# Antibody Fv design against a Nocardia phosphopantetheine-binding protein

The target is a phosphopantetheine-binding protein from an unclassified Nocardia. The site is a helix and nearby loops, with a hydrophobic centre and polar edges.

Target sequence: MTATTTKVASYITSSFARDLVGTELPGDADLHAMGIVNSLGLVRLVSWVGQEFDIPVAELDFTPDQFHTVDRIVEFIRIHTDRRP

Starting Fv: VH: DVQLQESGPSLVKPSQTLSLTCSVTGDSVLSSMYSWIRKFPGNRLEYMGYVFGKSFLEYNPSLKSRISITRDTSKNQYYLDLNSVTTEDTATYYCANDFSGYWGQGTLVTVSA VL: DIVLTQSPATLSVTPGNSVSLSCRASQSIGDDLHWYQQKSHESPRLLIKAASTRHSGIPSRFSGSGSGTDFTLSINSVETEDFGMYFCQQLYTSPATFGGGTKLEIK

This is the structural model for those sequences.
């Protein structure tokens, strides 16, 4: 759980908010409201999550707000990886 | 090894709907970010809109209410409809895979009475 | 909309010399800046992805740098096949936008 959170937060800061590298990004910070990740950034973020965690995101129905915080992204990852056969 | 090919009419009359097809091979139309882009006379490029998976579809606000992008996964195609065209819509239209950076060959559409 | 301003509009160069092309964004776009080459009657060809990552098959004489608002495409030892139009594109915020282009031509 902590390792997944660190990986997601590090990707977000290095990819969308380089001025925050080395700073703790709160897990409940709304990335969209803060201007860190916008609609096109969400497409890239969702694609990265699918590749990094082997989740078929293009086939899933979800809403963009499920990717608006690190905590929600980590929960999305947990749901789609913990109960695989 | 993604390939894209635009098809559709080369001449459309003002007030009609411009309809184009992009045929995709080498990748699923669902598995990447697929877009329509046009190049006006004078080399200005305009990103018209995109679709990605089941959850993402956005249009350029400048084309608001006139544009529709749809897809048919069984044919591995996606489509552009642009309503109520004028001569200002004369351009070369491209379909593109934004993640790989591959574009189709482009098709010139002239809007003329 | 994010405006991308490319300069110079035209750049004349003798083959063998090196050049730099500028793209400036009206607000920070992180590293979501992509460079395309387009020759007459051809489709755009992706050169550099995400400011600095050379696309597969692109010669090493092409390189990209920058982040935030200031981005540069560098071409070391320009070859005759490099002449044509160069566009930058941002995919950071909707709508995606392109720069006005830089024409690279033989001096």
């Amino acid at each position: 759980m902590t390792a997944t959170t660190t990986k997601v937060a590090s990707y977000i800061t290095s990819s969308f908010a380089r001025d925050l590298v080395g700073t703790e990004l709160p897990g409940d910070a709304d990335l969209h409201a803060m201007g860190i990740v916008n609609s096109l950034g969400l497409v890239r973020l969702v694609s990265w999550v699918g590749q990094e965690f082997d989740i078929p995101v293009a086939e899933l129905d979800f809403t963009p707000d499920q990717f608006h915080t690190v905590d929600r992204i980590v929960e999305f990852i947990r749901i789609h990886t913990d109960r695989r056969p | 090894d993604v390939q894209l090919q635009e098809s559709g009419p080369s001449l459309v009359k003002p007030s009609q709907t411009l309809s184009l097809t992009c045929s995709v091979t080498g990748d699923s139309v669902l598995s990447s970010m697929y877009s329509w882009i046009r190049k006006f006379p004078g080399n200005r490029l305009e990103y018209m809109g995109y679709v990605f998976g089941k959850s993402f579809l956005e249009y350029n606000p400048s084309l608001k209410s006139r544009i529709s992008i749809t897809r048919d996964t069984s044919k591995n195609q996606y489509y552009l409809d642009l309503n109520s065209v004028t001569t200002e819509d004369t351009a070369t239209y491209y379909c593109a895979n934004d993640f790989s950076g591959y574009w189709g060959q482009g098709t010139l559409v002239t809007v003329s009475a | 909309d994010i405006v991308l301003t490319q300069s110079p509009a035209t750049l004349s160069v003798t083959p063998g010399n090196s050049v730099s092309l500028s793209c400036r964004a009206s607000q920070s776009i992180g590293d979501d800046l992509h460079w395309y080459q387009q020759k007459s009657h051809e489709s755009p060809r992706l050169l550099i992805k995400a400011a600095s990552t050379r696309h597969s098959g692109i010669p090493s004489r092409f390189s990209g740098s920058g982040s935030g608002t200031d981005f540069t495409l560098s071409i070391n030892s320009v070859e005759t096949e490099d002449f044509g139009m160069y566009f930058c594109q941002q995919l950071y915020t909707s709508p995606a936008t392109f720069g006005g282009g830089t024409k690279l031509e033989i001096k």

All structures and binding outcomes here are computed predictions; none comes from an experiment. Numbering is sequential along each chain, and binder residues are marked heavy or light.

At the start, heavy Met33, Tyr50, Phe52, Phe56 and Phe99 surround target Val43, while light Asp32 forms a salt bridge with target Arg44. Each variant is built on and compared with the current lead, initially this Fv.

## 1. Heavy Tyr50 and light Ser94

With valine in place of heavy Tyr50 and phenylalanine in place of light Ser94, predicted binding comes out weaker than for the starting Fv, which stays the lead. The tyrosine rests against target Leu40 and Val43, whereas valine makes no lasting contact. Light Phe94 still touches target Leu40 and adds a backbone hydrogen bond to Ser39. Lost aromatic packing may be the cost, though neither swap is tested alone.

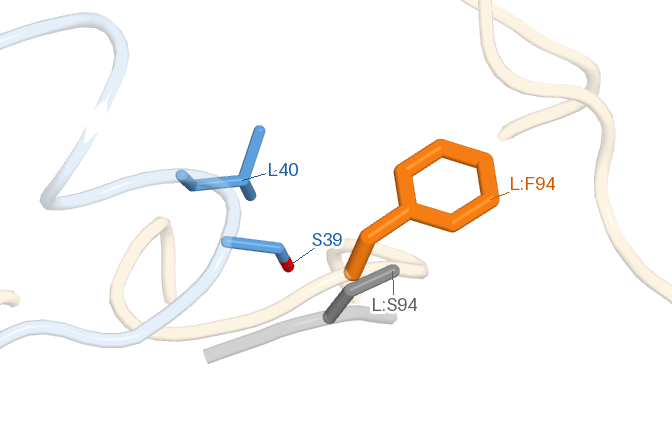
Phenylalanine in place of light Ser94 near target Ser39 and Leu40, with the old side chain gray, the new one orange and target residues blue. Each close-up shows one of several predicted models, with close polar atoms joined by dashes; some don't hold up in repeat predictions, and the text doesn't count them.

## 2. Heavy Tyr50 and light Leu91

The variant with aspartate in place of heavy Tyr50 and proline in place of light Leu91 is one to drop, predicted to bind far worse. No reliable bound structure emerges. A charge beside hydrophobic target Leu40 and Val43 could be costly, as could proline's constraint on the loop.

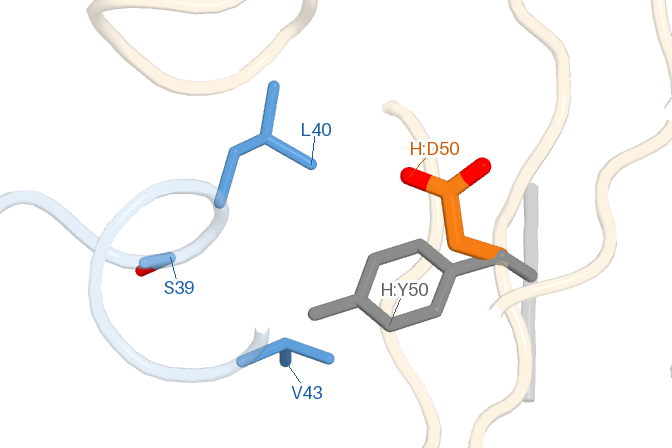
Aspartate in place of heavy Tyr50, with target Ser39, Leu40 and Val43.

## 3. Light Thr93

The variant with aspartate in place of light Thr93 shows improved predicted binding and becomes the current lead. Threonine hydrogen-bonds to target Asn38; aspartate lies against that residue and bonds to Ser39. These target residues sit at the start of a helix, where a negative charge is often favorable, which may explain the gain.

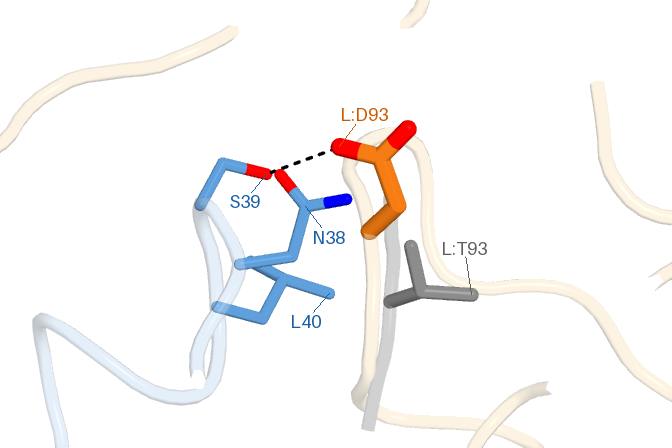
Aspartate in place of light Thr93, with target Asn38, Ser39 and Leu40.

## 4. Heavy Phe99

For this binder, isoleucine in place of heavy Phe99 hinders predicted binding and is not kept. In the current lead, this CDR-H3 ring spans target Val43, Arg44 and Ser47. Isoleucine loses target Val43, suggesting that the broad ring is needed to reach the hydrophobic centre.

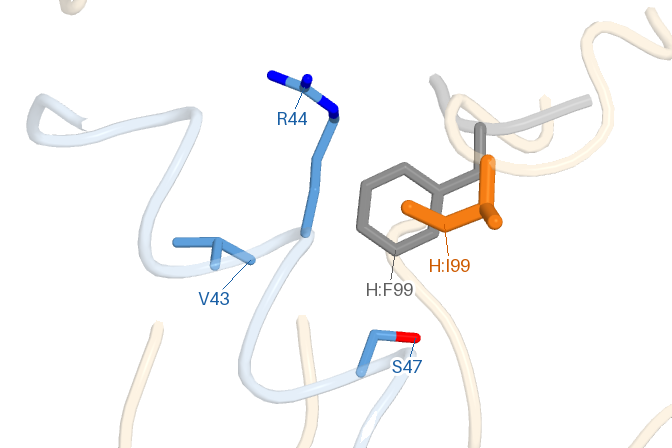
Isoleucine in place of heavy Phe99, with target Val43, Arg44 and Ser47.

## 5. Heavy Ser55 and light Asp31

When methionine goes in place of heavy Ser55 and histidine in place of light Asp31, binding is expected to strengthen, and both join the current lead. Methionine gives up serine's hydrogen bond to the target Leu60 backbone but touches Asp61 as well as Phe62. Histidine gives up a salt bridge and hydrogen bond with target Arg18, settling against Ala17 and Arg18. Broader packing may outweigh the lost polar bonds, but either swap could be responsible.

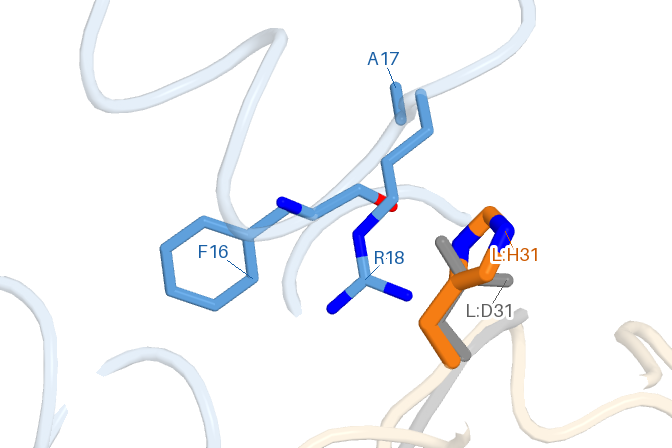
Histidine in place of light Asp31, with target Phe16, Ala17 and Arg18.

## 6. Heavy Phe52, heavy Phe99 and light Asp93

Think of leucine in place of heavy Phe52, isoleucine in place of heavy Phe99 and asparagine in place of light Asp93 as a large downgrade to predicted binding. Leucine exchanges target Val57 for Val46, isoleucine again misses Val43, and uncharged asparagine bonds to Asn38 instead of Ser39. The isoleucine is unfavorable alone, and the other swaps may deepen the loss. None is kept.

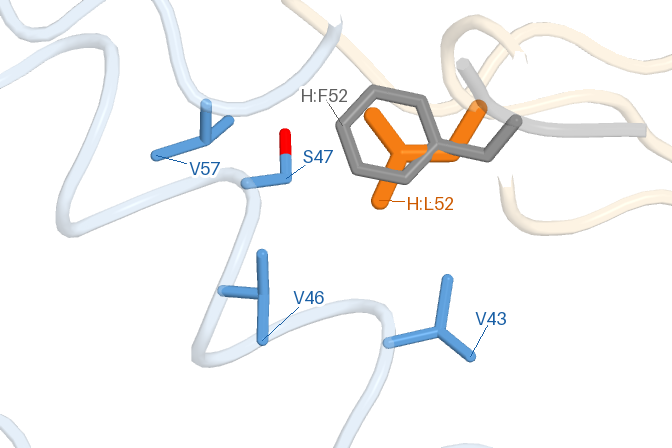
Leucine in place of heavy Phe52, with target Val43, Val46, Ser47 and Val57.

## 7. Heavy Lys54

With arginine in place of heavy Lys54, computed binding comes out about equal to that of the current lead, which stands. Both form a salt bridge with target Asp61 and a backbone-to-backbone hydrogen bond with Ala58. Arginine also touches target Glu59, apparently to little effect.

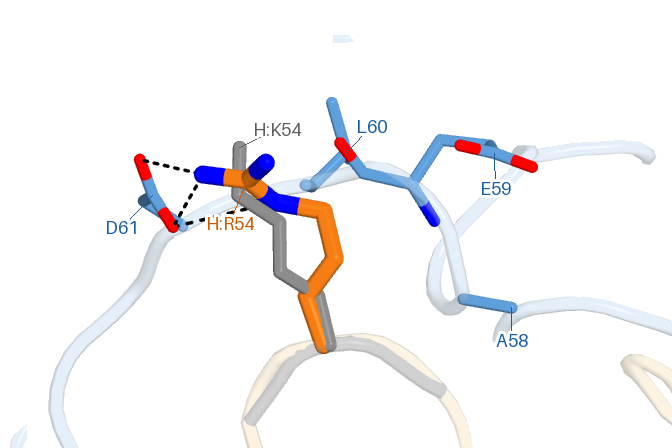
Arginine in place of heavy Lys54, with target Ala58 through Asp61.

## 8. Light Tyr92 and Ser94

The variant with histidine in place of light Tyr92 and leucine in place of light Ser94 is discarded, as it binds far worse in the model. Histidine loses tyrosine's hydrogen bond to the target Gly35 backbone. Leucine, although more hydrophobic than serine, loses the packing against target Leu40. This stretch of CDR-L3 seems to depend on a precise fit.

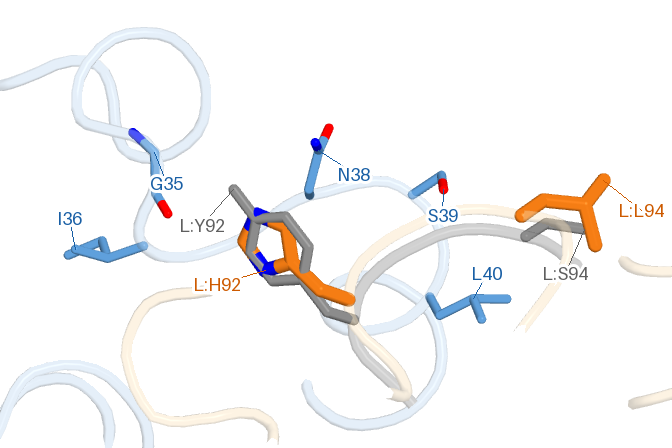
Histidine in place of light Tyr92 and leucine in place of light Ser94, with target Gly35, Asn38, Ser39 and Leu40.

## 9. Heavy Phe52

The variant with tyrosine in place of heavy Phe52 shows essentially unchanged predicted binding, so the current lead holds. The ring stays on target Val43 and Ser47 but leaves Val57, suggesting that this outer contact is dispensable.

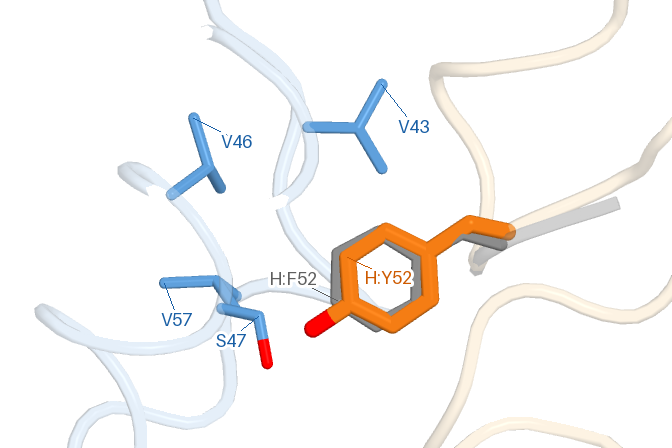
Tyrosine in place of heavy Phe52, with target Val43, Val46, Ser47 and Val57.

## 10. Heavy Phe52, Lys54 and Phe56

For this binder, combining tyrosine in place of heavy Phe52, arginine in place of heavy Lys54 and leucine in place of heavy Phe56 hinders modelled binding. The first two behave as they do singly, where each is neutral, so leucine is the likely cause. It retains target Val43 and Phe62 but misses Leu42 and Val46, covering less of the hydrophobic patch. The variant is set aside.

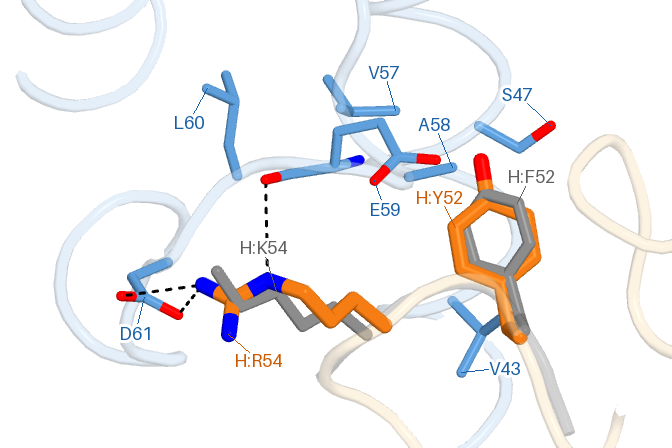
Tyrosine in place of heavy Phe52 and arginine in place of heavy Lys54, with target Val43, Ser47 and Val57 through Asp61.

## 11. Heavy Tyr50, heavy Phe99 and light Thr53

When tryptophan goes in place of heavy Tyr50, leucine in place of heavy Phe99 and methionine in place of light Thr53, binding is expected to weaken sharply. Tryptophan keeps tyrosine's partners, and methionine meets target Arg18 more fully than threonine. Leucine keeps target Ser47 but trades Val43 and Arg44 for Trp48. This fits a need for the heavy Phe99 ring without isolating it. The current lead remains.

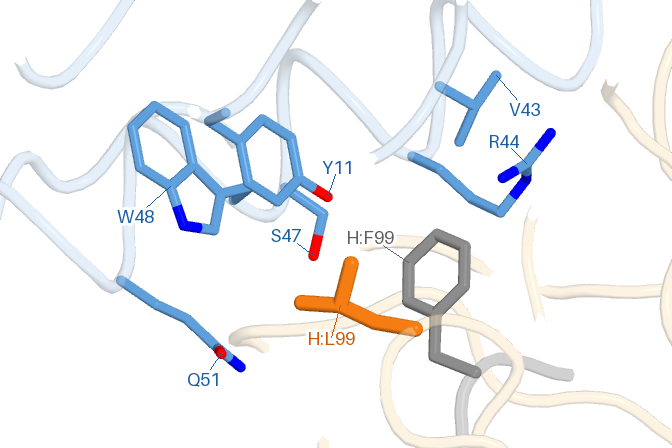
Leucine in place of heavy Phe99, with target Val43, Arg44, Ser47 and Trp48.

## 12. Light Leu91

Think of tryptophan in place of light Leu91 as a large downgrade to computed binding, and it is left behind. Leucine only grazes target Leu40 and Gly41. Tryptophan presses against target Leu40, but light Tyr92 loses its backbone bond to that residue and light Asp93 its packing against target Asn38. The bulky ring probably displaces its neighbours.

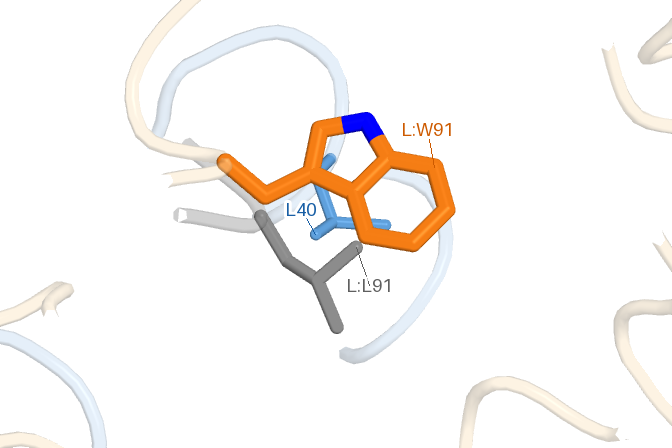
Tryptophan in place of light Leu91, with target Leu40.

## 13. Light Asp93

With glutamate in place of light Asp93, predicted binding comes out about level, and aspartate stays. Glutamate still lies against target Asn38 and hydrogen-bonds to it instead of Ser39. Since threonine also bonds to target Asn38 yet trails aspartate, charge seems to matter more than the bonding partner.

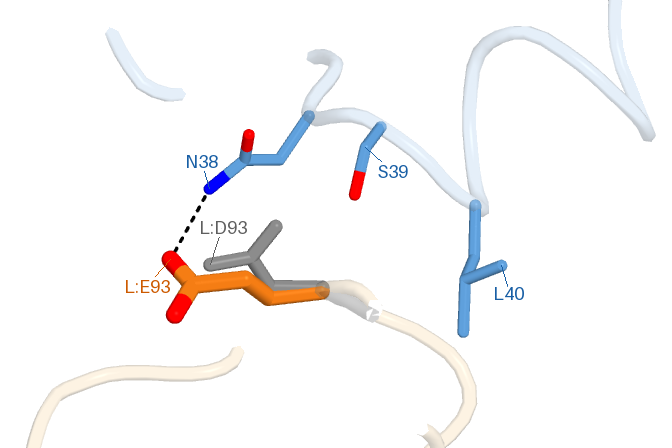
Glutamate in place of light Asp93, with target Asn38, Ser39 and Leu40.

## 14. Heavy Phe52 and light Tyr92

The variant with valine in place of heavy Phe52 and arginine in place of light Tyr92 is dropped, with far worse predicted binding. It removes rings facing target Val43 and Asn38, respectively. The modelled complex is too uncertain for new contacts to explain the result.

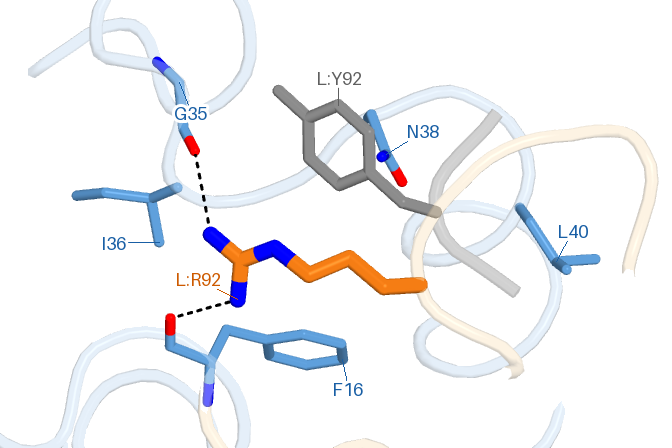
Arginine in place of light Tyr92, with target Gly35, Asn38 and Leu40.

## 15. Heavy Met33, heavy Lys54 and light Ala50

The variant with phenylalanine in place of heavy Met33 and tyrosine in place of both heavy Lys54 and light Ala50 shows greatly reduced predicted binding and is not kept. Heavy Phe33 still touches target Val43, and light Tyr50 gains a hydrogen bond to target Arg44. However, heavy Tyr54 cannot form the salt bridge to target Asp61, and heavy Phe99 leaves target Ser47. Lost charge pairing and crowding are both plausible causes.

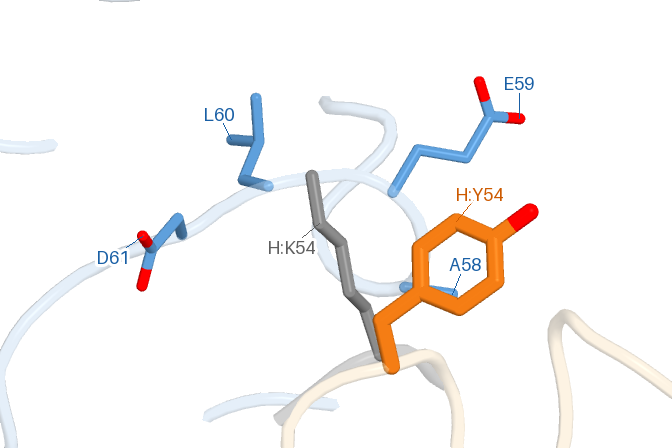
Tyrosine in place of heavy Lys54, with target Ala58 through Asp61.

## 16. Heavy Gly53 and light Ala96

For this binder, asparagine in place of heavy Gly53 with glutamate in place of light Ala96 severely hinders predicted binding, so neither is kept. The small originals just brush target Ala58 and Leu40, respectively. Their replacements make fuller contact, but the Fv shifts, separating heavy Met55 from target Phe62 and heavy Phe56 from target Val46. There may be little tolerance here for bulk or charge.

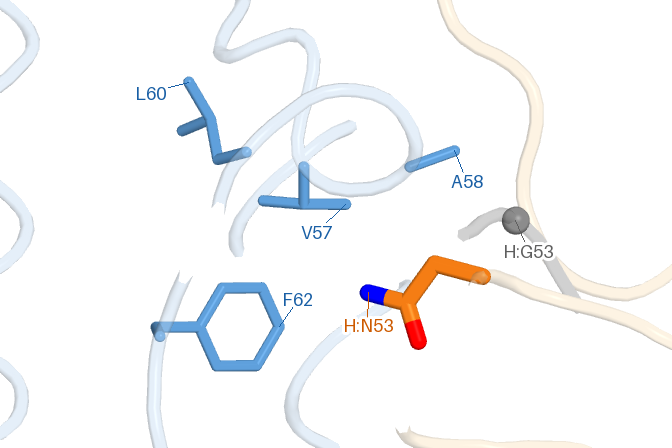
Asparagine in place of heavy Gly53, with target Val57, Ala58, Leu60 and Phe62.

## 17. Heavy Phe52, heavy Lys54 and light Leu91

When tyrosine goes in place of heavy Phe52, arginine in place of heavy Lys54 and valine in place of light Leu91, binding is expected to strengthen, making this the current lead. Tyrosine holds target Val43 and Ser47, while arginine keeps the Asp61 bridge and adds Glu59. Where leucine made only glancing contact, light Val91 hydrogen-bonds through its backbone to target Arg44. Heavy Met33 leaves target Val43.

The heavy swaps are neutral singly, which points to valine, whose smaller size may let target Arg44 approach. It is never tested alone, so a joint effect remains possible.

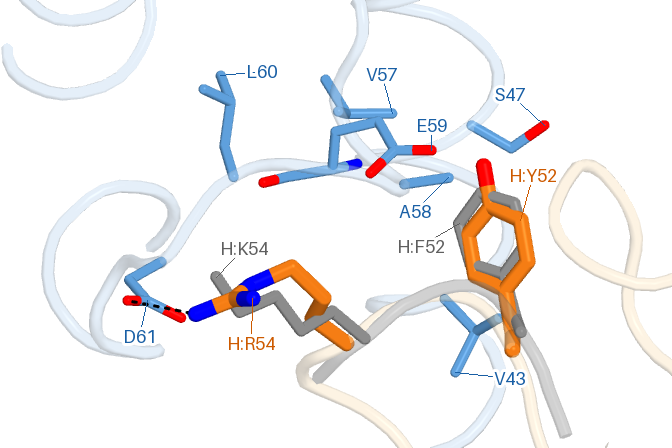
Arginine in place of heavy Lys54 and tyrosine in place of heavy Phe52, with target Val43, Ser47 and Val57 through Asp61.

## The resulting design

Variant 17 is the best overall, with a confidently modelled interface and far better predicted binding than the start. It carries heavy Tyr52, Arg54 and Met55, and light His31, Val91 and Asp93.

Final Fv: VH: DVQLQESGPSLVKPSQTLSLTCSVTGDSVLSSMYSWIRKFPGNRLEYMGYVYGRMFLEYNPSLKSRISITRDTSKNQYYLDLNSVTTEDTATYYCANDFSGYWGQGTLVTVSA VL: DIVLTQSPATLSVTPGNSVSLSCRASQSIGHDLHWYQQKSHESPRLLIKAASTRHSGIPSRFSGSGSGTDFTLSINSVETEDFGMYFCQQVYDSPATFGGGTKLEIK

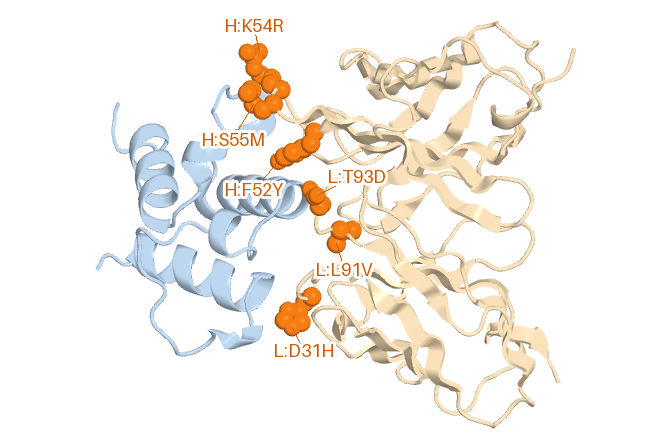
The whole complex, with the target pale blue, the binder pale orange and side chains that differ from the start as orange spheres.

## What this target wants

The predictions favor aromatic rings at heavy 50, 52, 56 and 99, covering target Val43 and its neighbours. Phenylalanine or tyrosine serves at heavy 52. Facing target Asp61 and Phe62, they favor lysine or arginine at heavy 54, with methionine at heavy 55, a swap tested only alongside light His31.

Near target Asn38 through Leu40, they favor an acid at light 93, flanked by light Tyr92 and Ser94. Light Asp32 and the backbone of a compact light Val91 hold target Arg44.

They argue against aliphatic replacements for the central rings and against tryptophan at light 91. Combined swaps also caution against removing the charge at heavy 54 or enlarging heavy Gly53 and light Ala96. A new contact seldom improves predicted binding when it disturbs the core packing or neighbouring backbone bonds.